The target was a putative quinol monooxygenase from Anaerotignum.

Target sequence: MVVLIAKNTVKEGLQQEFLKLAKEMTVKTRQEKGCISYDLASDQSDAQVFYFIEKYQDEKAVEFHRATEYFRTLVPQIGALRVKPSEVSTCTVVE

Starting nanobody, numbered sequentially along the chain: EVQLVESGGGVVQPGGSLRLSCAASGSISSIYIMAWYRQAPGKQRELVALITKSGIINSADSVKGRFTISRVNAKDTVYLQMNSLRPEDTALYYCYMEDGTIYVFDEYWGQGTLVTVSS

Computed backbone of the complex, before any changes:
């Protein structure tokens, strides 16, 4: 199992635009056969910070996710709303 | 650094066919994504087709059934077979590749090859 934790620091005042796109990504990604879970979370201490918490069956499932039309359309639009590139931690499940 | 070289563009009549190719050279690690984009005059660049290292394919609706993307991993080369060409397919076609891992990679673009579909 592969876990991705993607920290997104959103430009001030653009949180609603970000959430619209991020929700579309979430809904579509959850329908992928290889997606175990896909959660969008807000940081309780920083209103500009959001996390994608993603779990996939394996690397091929991540490859599939990154090849989808909606990923290739939404990722650049989401990126334009961030102050900096997303900070991604790639994890293997321990327990 | 990776360099991408496209070839195969040209002038063709409506209904004709062309085959584009793009080879990567240089300090290649592993290319997980290979793709073709196109840009017609006055329009934004758009994805035509994408193929992953494992063979997962995504193609634009406008080209499904007419264009076929393929790759040869041992040669770091991607192809686009374009059949039943239409005047609206006229564009500069760009090769695109992601070299690295599926998680951390660098993006590379070719300089483009012109495809003109006209009578």
């Amino acid at each position: 199992m592969v876990v991705l934790i993607a920290k997104n620091t959103v430009k001030e005042g653009l949180q609603q635009e970000f959430l619209k796109l991020a929700k579309e990504m979430t809904v579509k990604t959850r329908q992928e056969k290889g997606c175990i879970s896909y959660d969008l979370a807000s940081d309780q201490s920083d209103a500009q910070v959001f996390y994608f918490i993603e779990k996939y069956q394996d690397e091929k499932a991540v490859e599939f996710h990154r090849a989808t039309e909606y990923f290739r359309t939404l990722v650049p639009q989401i990126g334009a709303l961030r102050v900096k590139p997303s900070e991604v931690s790639t994890c293997t499940v321990v327990e | 650094e990776v360099q991408l070289v496209e070839s195969g563009g040209g002038v063709v009549q409506p209904g004709g066919s062309l085959r584009l190719s793009c080879a990567a050279s240089g300090s290649i690690s592993s290319i997980y994504i290979m793709a073709w984009y196109r840009q017609a005059p006055g329009k934004q660049r758009e994805l035509v087709a994408l193929i992953t290292k494992s063979g997962i394919i995504n193609s634009a609706d406008s080209v499904k059934g007419r264009f076929t993307i393929s790759r040869v991993n041992a040669k770091d080369t991607v192809y686009l077979q374009m059949n039943s060409l239409r005047p609206e397919d006229t564009a500069l076609y760009y090769c695109y590749m992601e070299d690295g891992t599926i998680y951390v990679f660098d993006e590379y673009w070719g300089q483009g090859t012109l495809v003109t579909v006209s009578s």

Computation, not experiment, underlies every structure and every effect on binding reported here.

With Y32E/I56E, the predicted affinity of the binder fell sharply. In the starting design, Tyr32 of CDR1 had only grazed the target's Glu59 and Glu63, while Ile56 of CDR2 had rested against its Phe64. The variant could not be placed reliably. Two new carboxylates probably suited this acidic, partly aromatic surface poorly, and the starting design remained the running best.

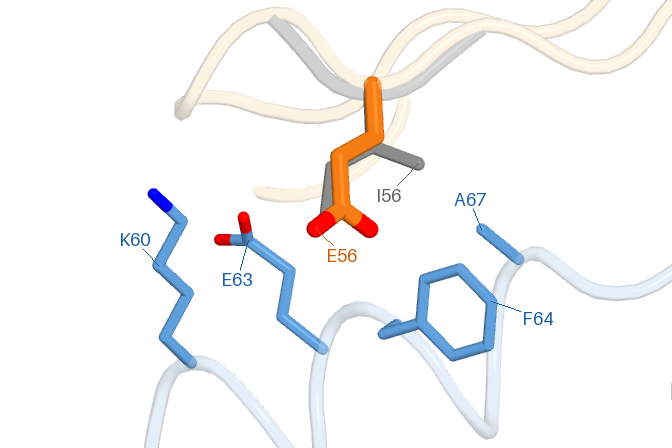
I56E near target Glu63 and Phe64, with the old side chain gray, the new one orange and target residues blue. Dashes in these pictures mark polar contacts in a single prediction; the text goes by what most predictions agree on, which may be fewer bonds.

With Y32N/T101N/V104D installed, the nanobody was predicted to be a superior binder, and it became the running best. The pose shifted, and binder Asn32 met target Arg66. In CDR3, Thr101 and Val104 had lacked steady partners, but Asn101 and Asp104 both hydrogen-bonded to the backbone of target Ser86. Asp104 also bonded to that serine's side chain, lay against target Pro85 and formed a salt bridge with target Arg82. These polar pairings plausibly outweighed the contacts that binder Ile102 gave up, though no single substitution could be credited.

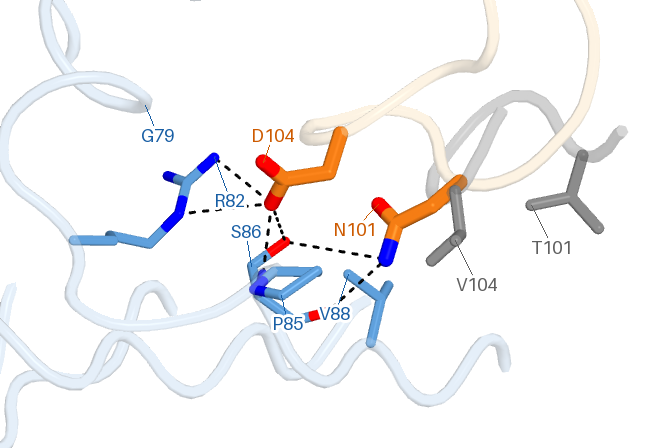
V104D and T101N beside target Arg82, Pro85, Ser86 and Val88.

In the next round, N32W/N58I/D104Q was predicted to weaken binding greatly, and no dependable pose emerged. Binder Asn58, in CDR2, had hydrogen-bonded to the backbone of target Ala67, which an isoleucine side chain cannot do. Glutamine at 104 lacked the charge to pair with target Arg82, and tryptophan at 32 may have crowded target Arg66.

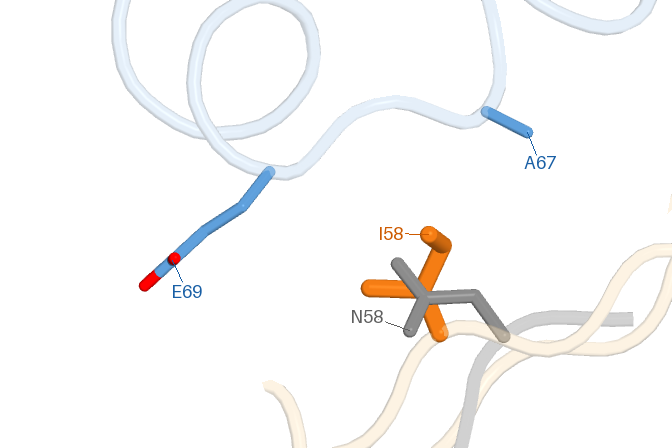
N58I beside target Ala67 and Glu69.

I56R/Y103F made the nanobody bind far worse in the prediction, leaving its position uncertain. Binder Tyr103 had nestled among the target's Ala6, Phe71 and Val75 while hydrogen-bonding to its Tyr38, Glu54 and His65. Phenylalanine kept the ring but lost the hydroxyl, a likely cost in so polar a pocket. Arginine at 56 also put a charge where isoleucine had met target Phe64.

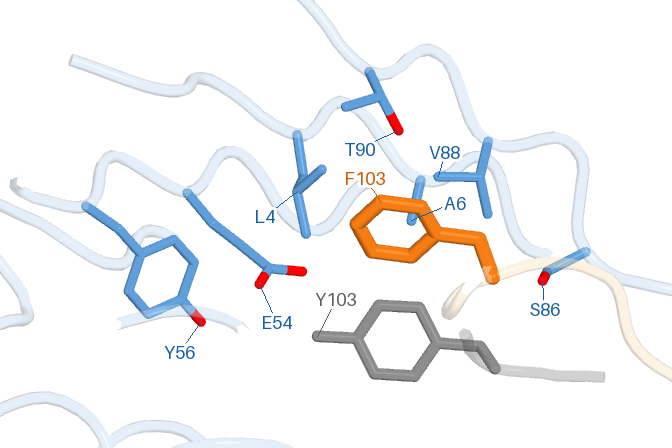
Y103F among target Leu4, Ala6, Glu54 and Val88.

With L50Y/N58D/D104P, computed affinity dropped steeply, and the complex had no trustworthy geometry. Binder Leu50 had fitted against target Ala67 and Arg72, where tyrosine may have been too large. Aspartate at 58 could not donate asparagine's hydrogen bond, and proline at 104 removed the carboxylate that had engaged target Arg82.

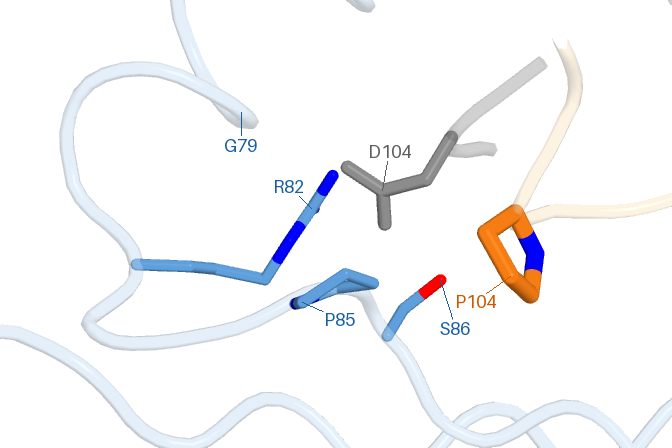
D104P near target Arg82, Pro85 and Ser86.

Carrying S54K/G100Q, the design was expected to be a much inferior binder. Its Ser54, in CDR2, had held target Glu63 through both backbone and side chain, and its Gly100 had just brushed target Arg66. No clear pose was found, but lysine, despite its complementary charge, may have been too long to replace serine's short hydrogen bond.

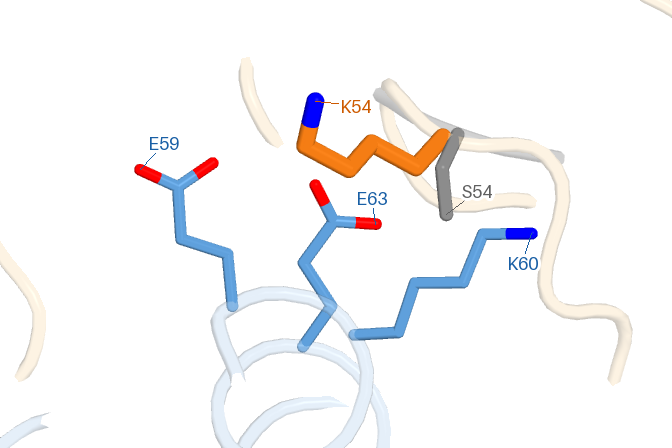
S54K beside target Glu59, Lys60 and Glu63.

In the screen, Y96E/G100E was predicted to weaken binding severely. Binder Tyr96 had hydrogen-bonded to target Arg72, and Gly100 had lain near target Arg66. Glutamates might seem natural partners for these arginines, yet the variant found no settled placement. Losing the aromatic ring or glycine's flexibility may have disturbed CDR3.

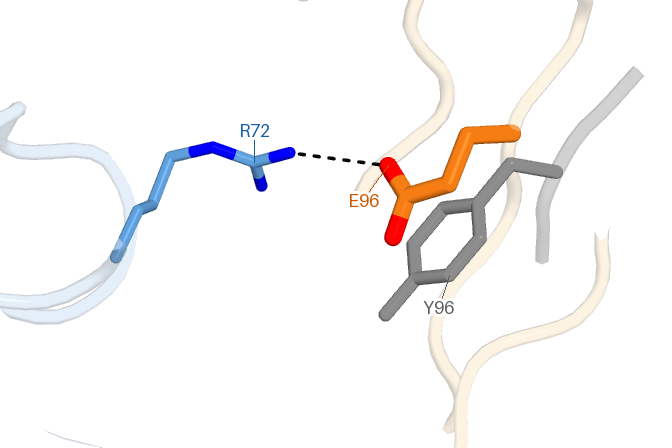
Y96E beside target Arg72.

I102Y/Y103N/F105Y made the modelled binding worse and shifted the pose. Binder Ile102 had touched the target's Leu4, Arg66 and Phe71; tyrosine kept Arg66 and reached its Glu59, Val62 and Thr90. Binder Asn103 exchanged tyrosine's extensive network for a hydrogen bond to target Thr90, and Tyr105 lost phenylalanine's contact with target Val75. The new contacts apparently did not repay the vacated pocket.

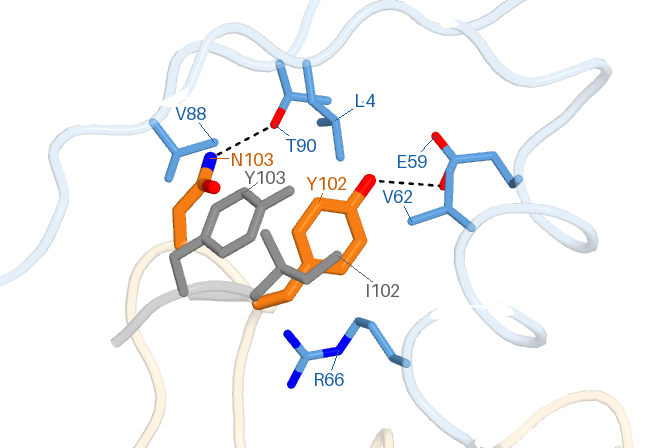
Y103N and I102Y near target Glu59, Val62, Arg66 and Thr90.

With S54V/I102S, predicted affinity fell a long way, and the binder could not be positioned with confidence. Valine lacked the hydroxyl that had bonded to target Glu63, while serine at 102 offered little nonpolar surface to target Leu4 and Phe71. Either mismatch could have been responsible.

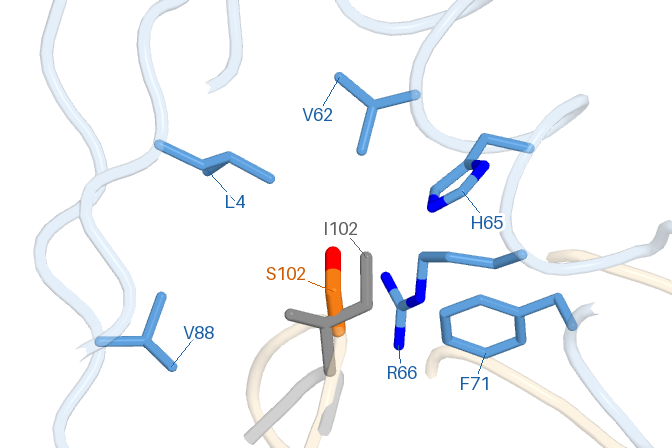
I102S among target Leu4, Arg66 and Phe71.

With I33D/G55T in place, the nanobody was computed to be a far poorer binder. Its Ile33, in CDR1, had leaned on target Arg66, whereas aspartate formed salt bridges with both Arg66 and Arg72; binder position 55 made no steady contact either way. The pose moved, however, costing packing at binder Asn32, Ile102 and Tyr103 and bringing binder Asp61 near the like-charged target Glu69. These costs seemingly exceeded the value of the salt bridges.

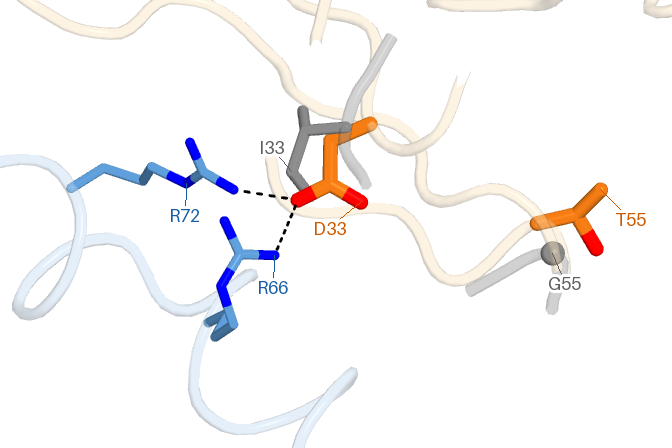
I33D and G55T with target Arg66 and Arg72.

In the following round, I56Y/Y96Q/N101M was predicted to weaken binding markedly. Binder Tyr56 kept isoleucine's contact with target Phe64 but traded Glu63 for Ala67, and binder Gln96 preserved the hydrogen bond to target Arg72. Methionine at 101 lost asparagine's bond to the backbone of target Ser86, the most evident loss, although its share was not isolated.

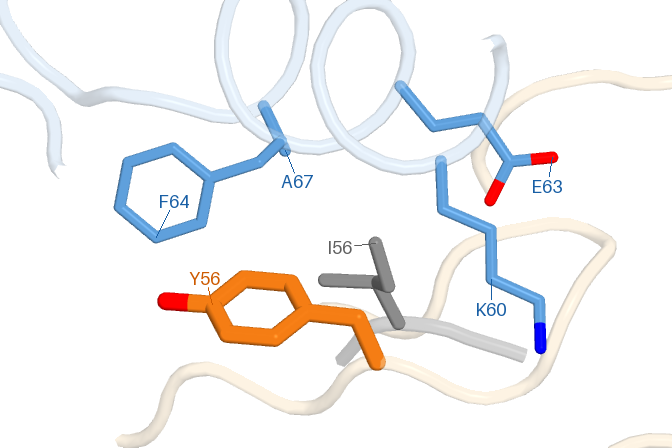
I56Y beside target Glu63, Phe64 and Ala67.

S54G/Y103I made the design bind much worse by computation, with no reliable structure. Glycine removed the hydroxyl directed at target Glu63. Isoleucine kept binder position 103 hydrophobic, but presumably could neither fill the pocket as tyrosine had nor satisfy target Glu54.

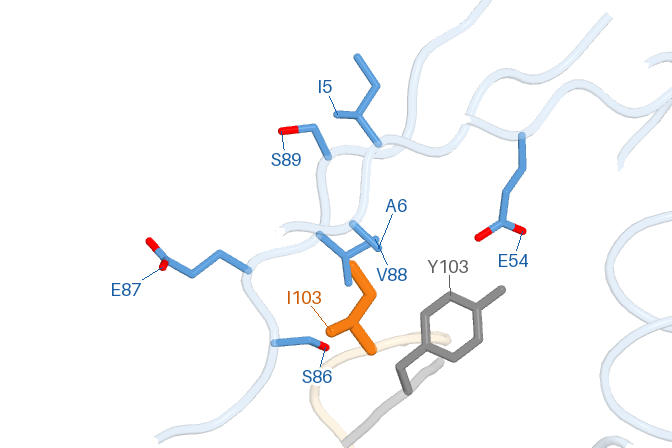
Y103I near target Ala6, Glu54 and Val88.

With Y96F/N101L/F105L, the expected affinity declined sharply, and the pose was unresolved. The first two substitutions removed groups able to hydrogen-bond to target Arg72 and Ser86, and the third shrank the side chain that had touched target Val75. Nonpolar replacements probably left those polar partners unsatisfied.

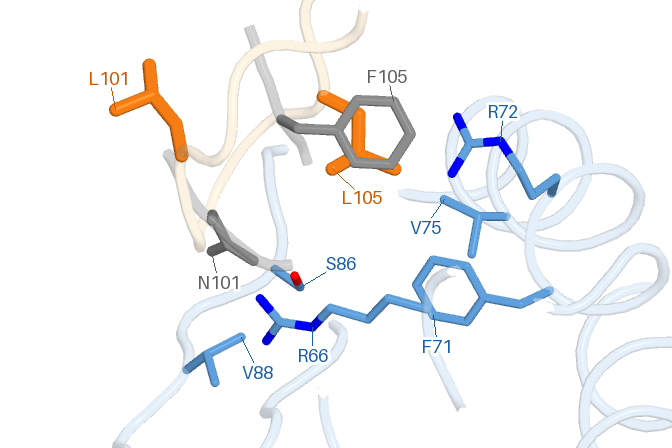
F105L and N101L with target Phe71, Val75, Ser86 and Val88.

With S30G/N58R installed, the nanobody was predicted to be a stronger binder and took over as the running best. Binder Arg58 retained asparagine's hydrogen bond to the backbone of target Ala67, and its longer chain also lay along Ala67 and Thr68. Elsewhere, binder Leu50 lost touch with target Arg72, and binder Tyr103 lost its bond to target His65. The added packing was a plausible source of the gain, but Gly30, though without steady contact like the serine before it, may have influenced CDR1.

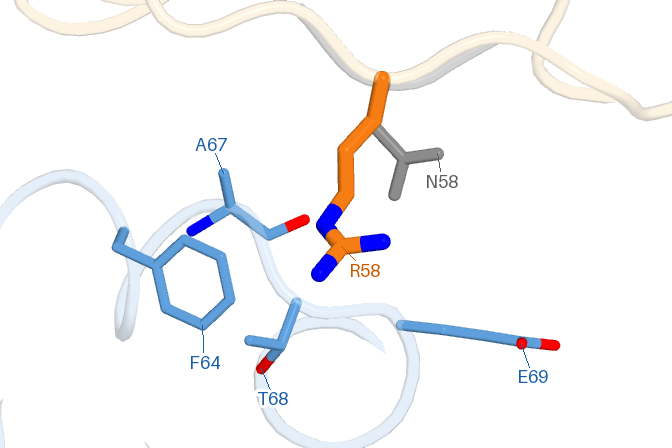
N58R beside target Ala67, Thr68 and Glu69.

Against this new running best, I33R/E98W was predicted to weaken binding greatly, and it gave no credible pose. Binder Glu98, in CDR3, had formed salt bridges with target Arg66 and Arg72. Tryptophan removed that charge, while arginine at 33 added a positive one where isoleucine had met Arg66, probably turning attraction into repulsion.

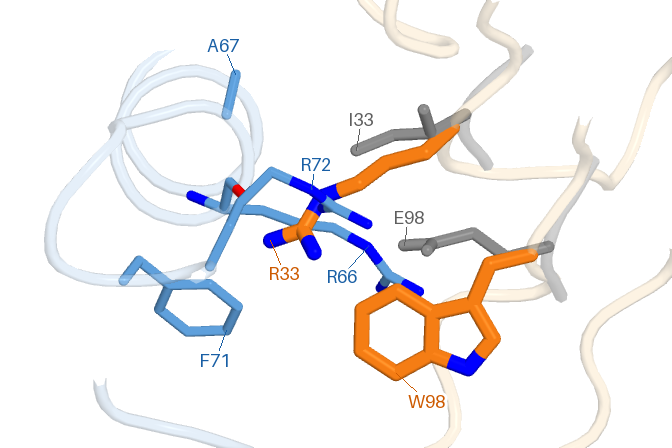
I33R and E98W near target Arg66, Phe71 and Arg72.

S54N/Y103H made predicted binding far worse, although much of the interface survived. Binder Asn54 kept serine's bonds to target Glu63. Binder His103 still bonded to the target's Glu54 and Arg82, but lay against its Phe52 and Val88 instead of Phe71 and Val75. The smaller ring may have filled the pocket less well, though the contacts did not explain so large a loss.

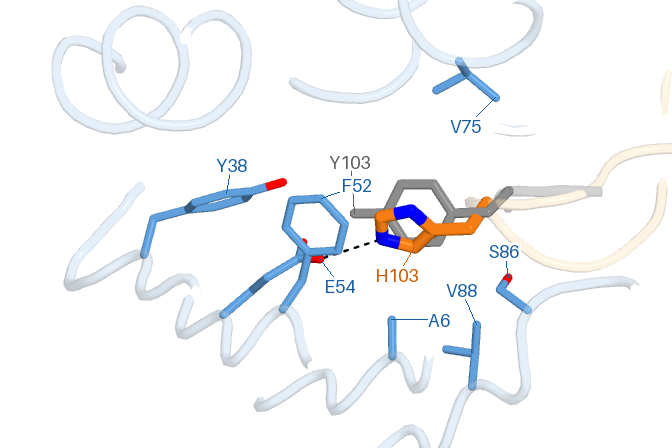
Y103H among target Ala6, Phe52, Glu54 and Val88.

With I56V/Y103V, modelled affinity fell steeply, and the binder's placement became uncertain. Valine shortened the side chain at 56, which had covered target Lys60, Glu63 and Phe64. At 103 it removed both ring and hydroxyl, probably the greater sacrifice.

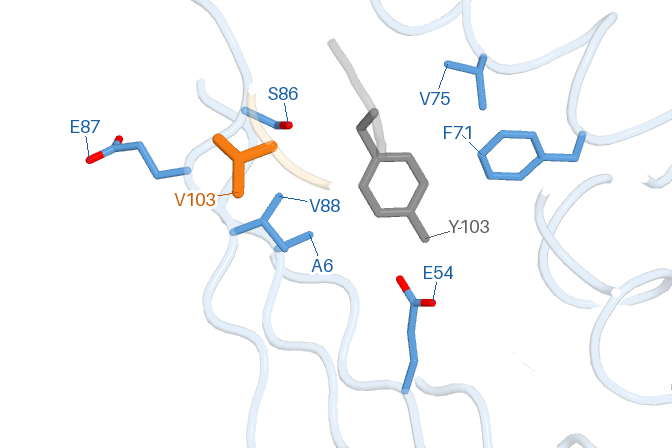
Y103V near target Ala6, Glu54, Phe71 and Val75.

Bearing D104G/F105L, the design was expected to be a far weaker binder, and no firm pose was obtained. Binder Phe105 had only skimmed the target in the running best, whereas Asp104 had engaged target Arg82, Pro85 and Ser86. Loss of the aspartate was therefore the likelier cause, although the two were not tested separately.

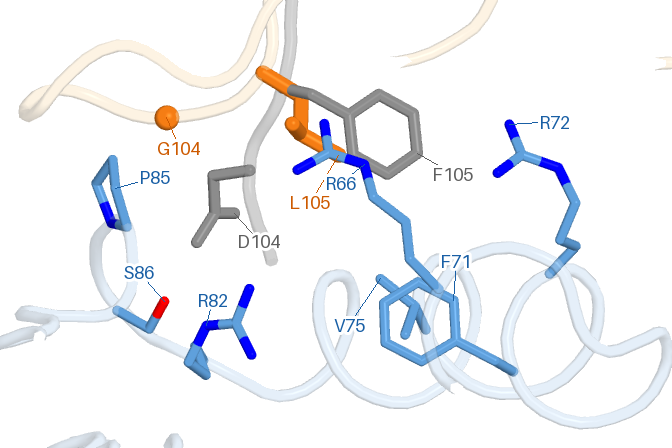
D104G and F105L with target Val75, Arg82, Pro85 and Ser86.

In the screen, I33L/F105P was predicted to strengthen binding, and both substitutions were kept. Binder Leu33 rested on target Arg72, where isoleucine had favored Arg66, and binder Pro105 made only glancing contact, as phenylalanine had. Binder Leu50 regained target Arg72 and Tyr103 recovered its bond to target His65, while binder Tyr96 lost its bond to Arg72. Proline may have stiffened CDR3 in a useful shape, but the contacts alone did not settle the cause.

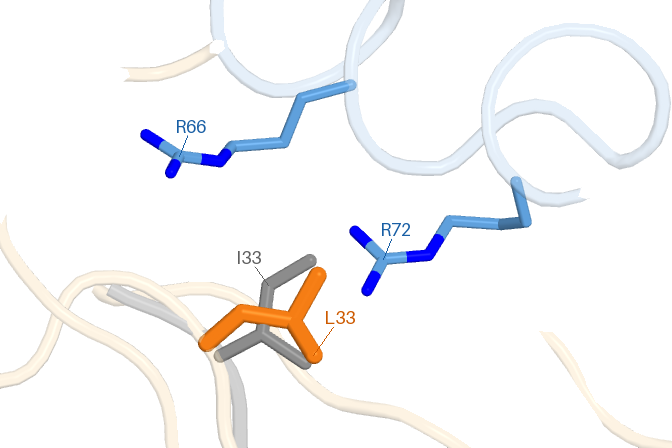
I33L beside target Arg66 and Arg72.

This design was the best overall. It carried S30G/Y32N/I33L/N58R/T101N/V104D/F105P and was predicted to bind far better than the starting nanobody, through a confidently modelled interface.

Final sequence: EVQLVESGGGVVQPGGSLRLSCAASGSISGINLMAWYRQAPGKQRELVALITKSGIIRSADSVKGRFTISRVNAKDTVYLQMNSLRPEDTALYYCYMEDGNIYDPDEYWGQGTLVTVSS

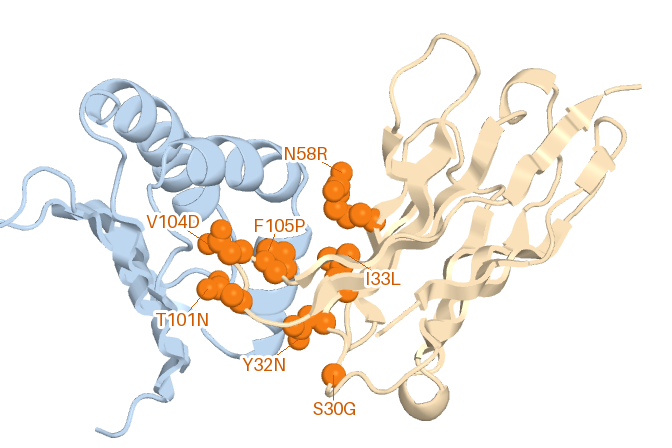
The whole final complex, with the target pale blue, the binder pale orange and side chains that differ from the start as orange spheres.

The predictions favored a binder anchored through CDR3. Tyr103 supplied a ring for the target's Ala6, Phe71 and Val75 and a hydroxyl for its Glu54 and His65. Beside it, the preferred residues were a hydrophobic Ile102 for target Leu4 and Phe71, a hydrogen-bonding Asn101 for the backbone of target Ser86, and an acidic Asp104 for target Arg82. Binder Glu98 balanced target Arg66 and Arg72, with Asn32 and Leu33 of CDR1 lying against those arginines. In CDR2, the favored pattern was small hydroxyl residues at 52 and 54 for target Glu63, aliphatic residues at 50 and 56 for target Ala67 and Phe64, and a long hydrogen-bond donor at 58 for the backbone of Ala67.

The predictions disfavored every variant that replaced binder Ser54, Ile56, Gly100 or Tyr103, removed Asn101 or Asp104 once present, or put a charge at position 33. Because substitutions always came in groups, these preferences remained inferences. Predicted gains came from changing lightly engaged positions while the anchoring residues stayed in place.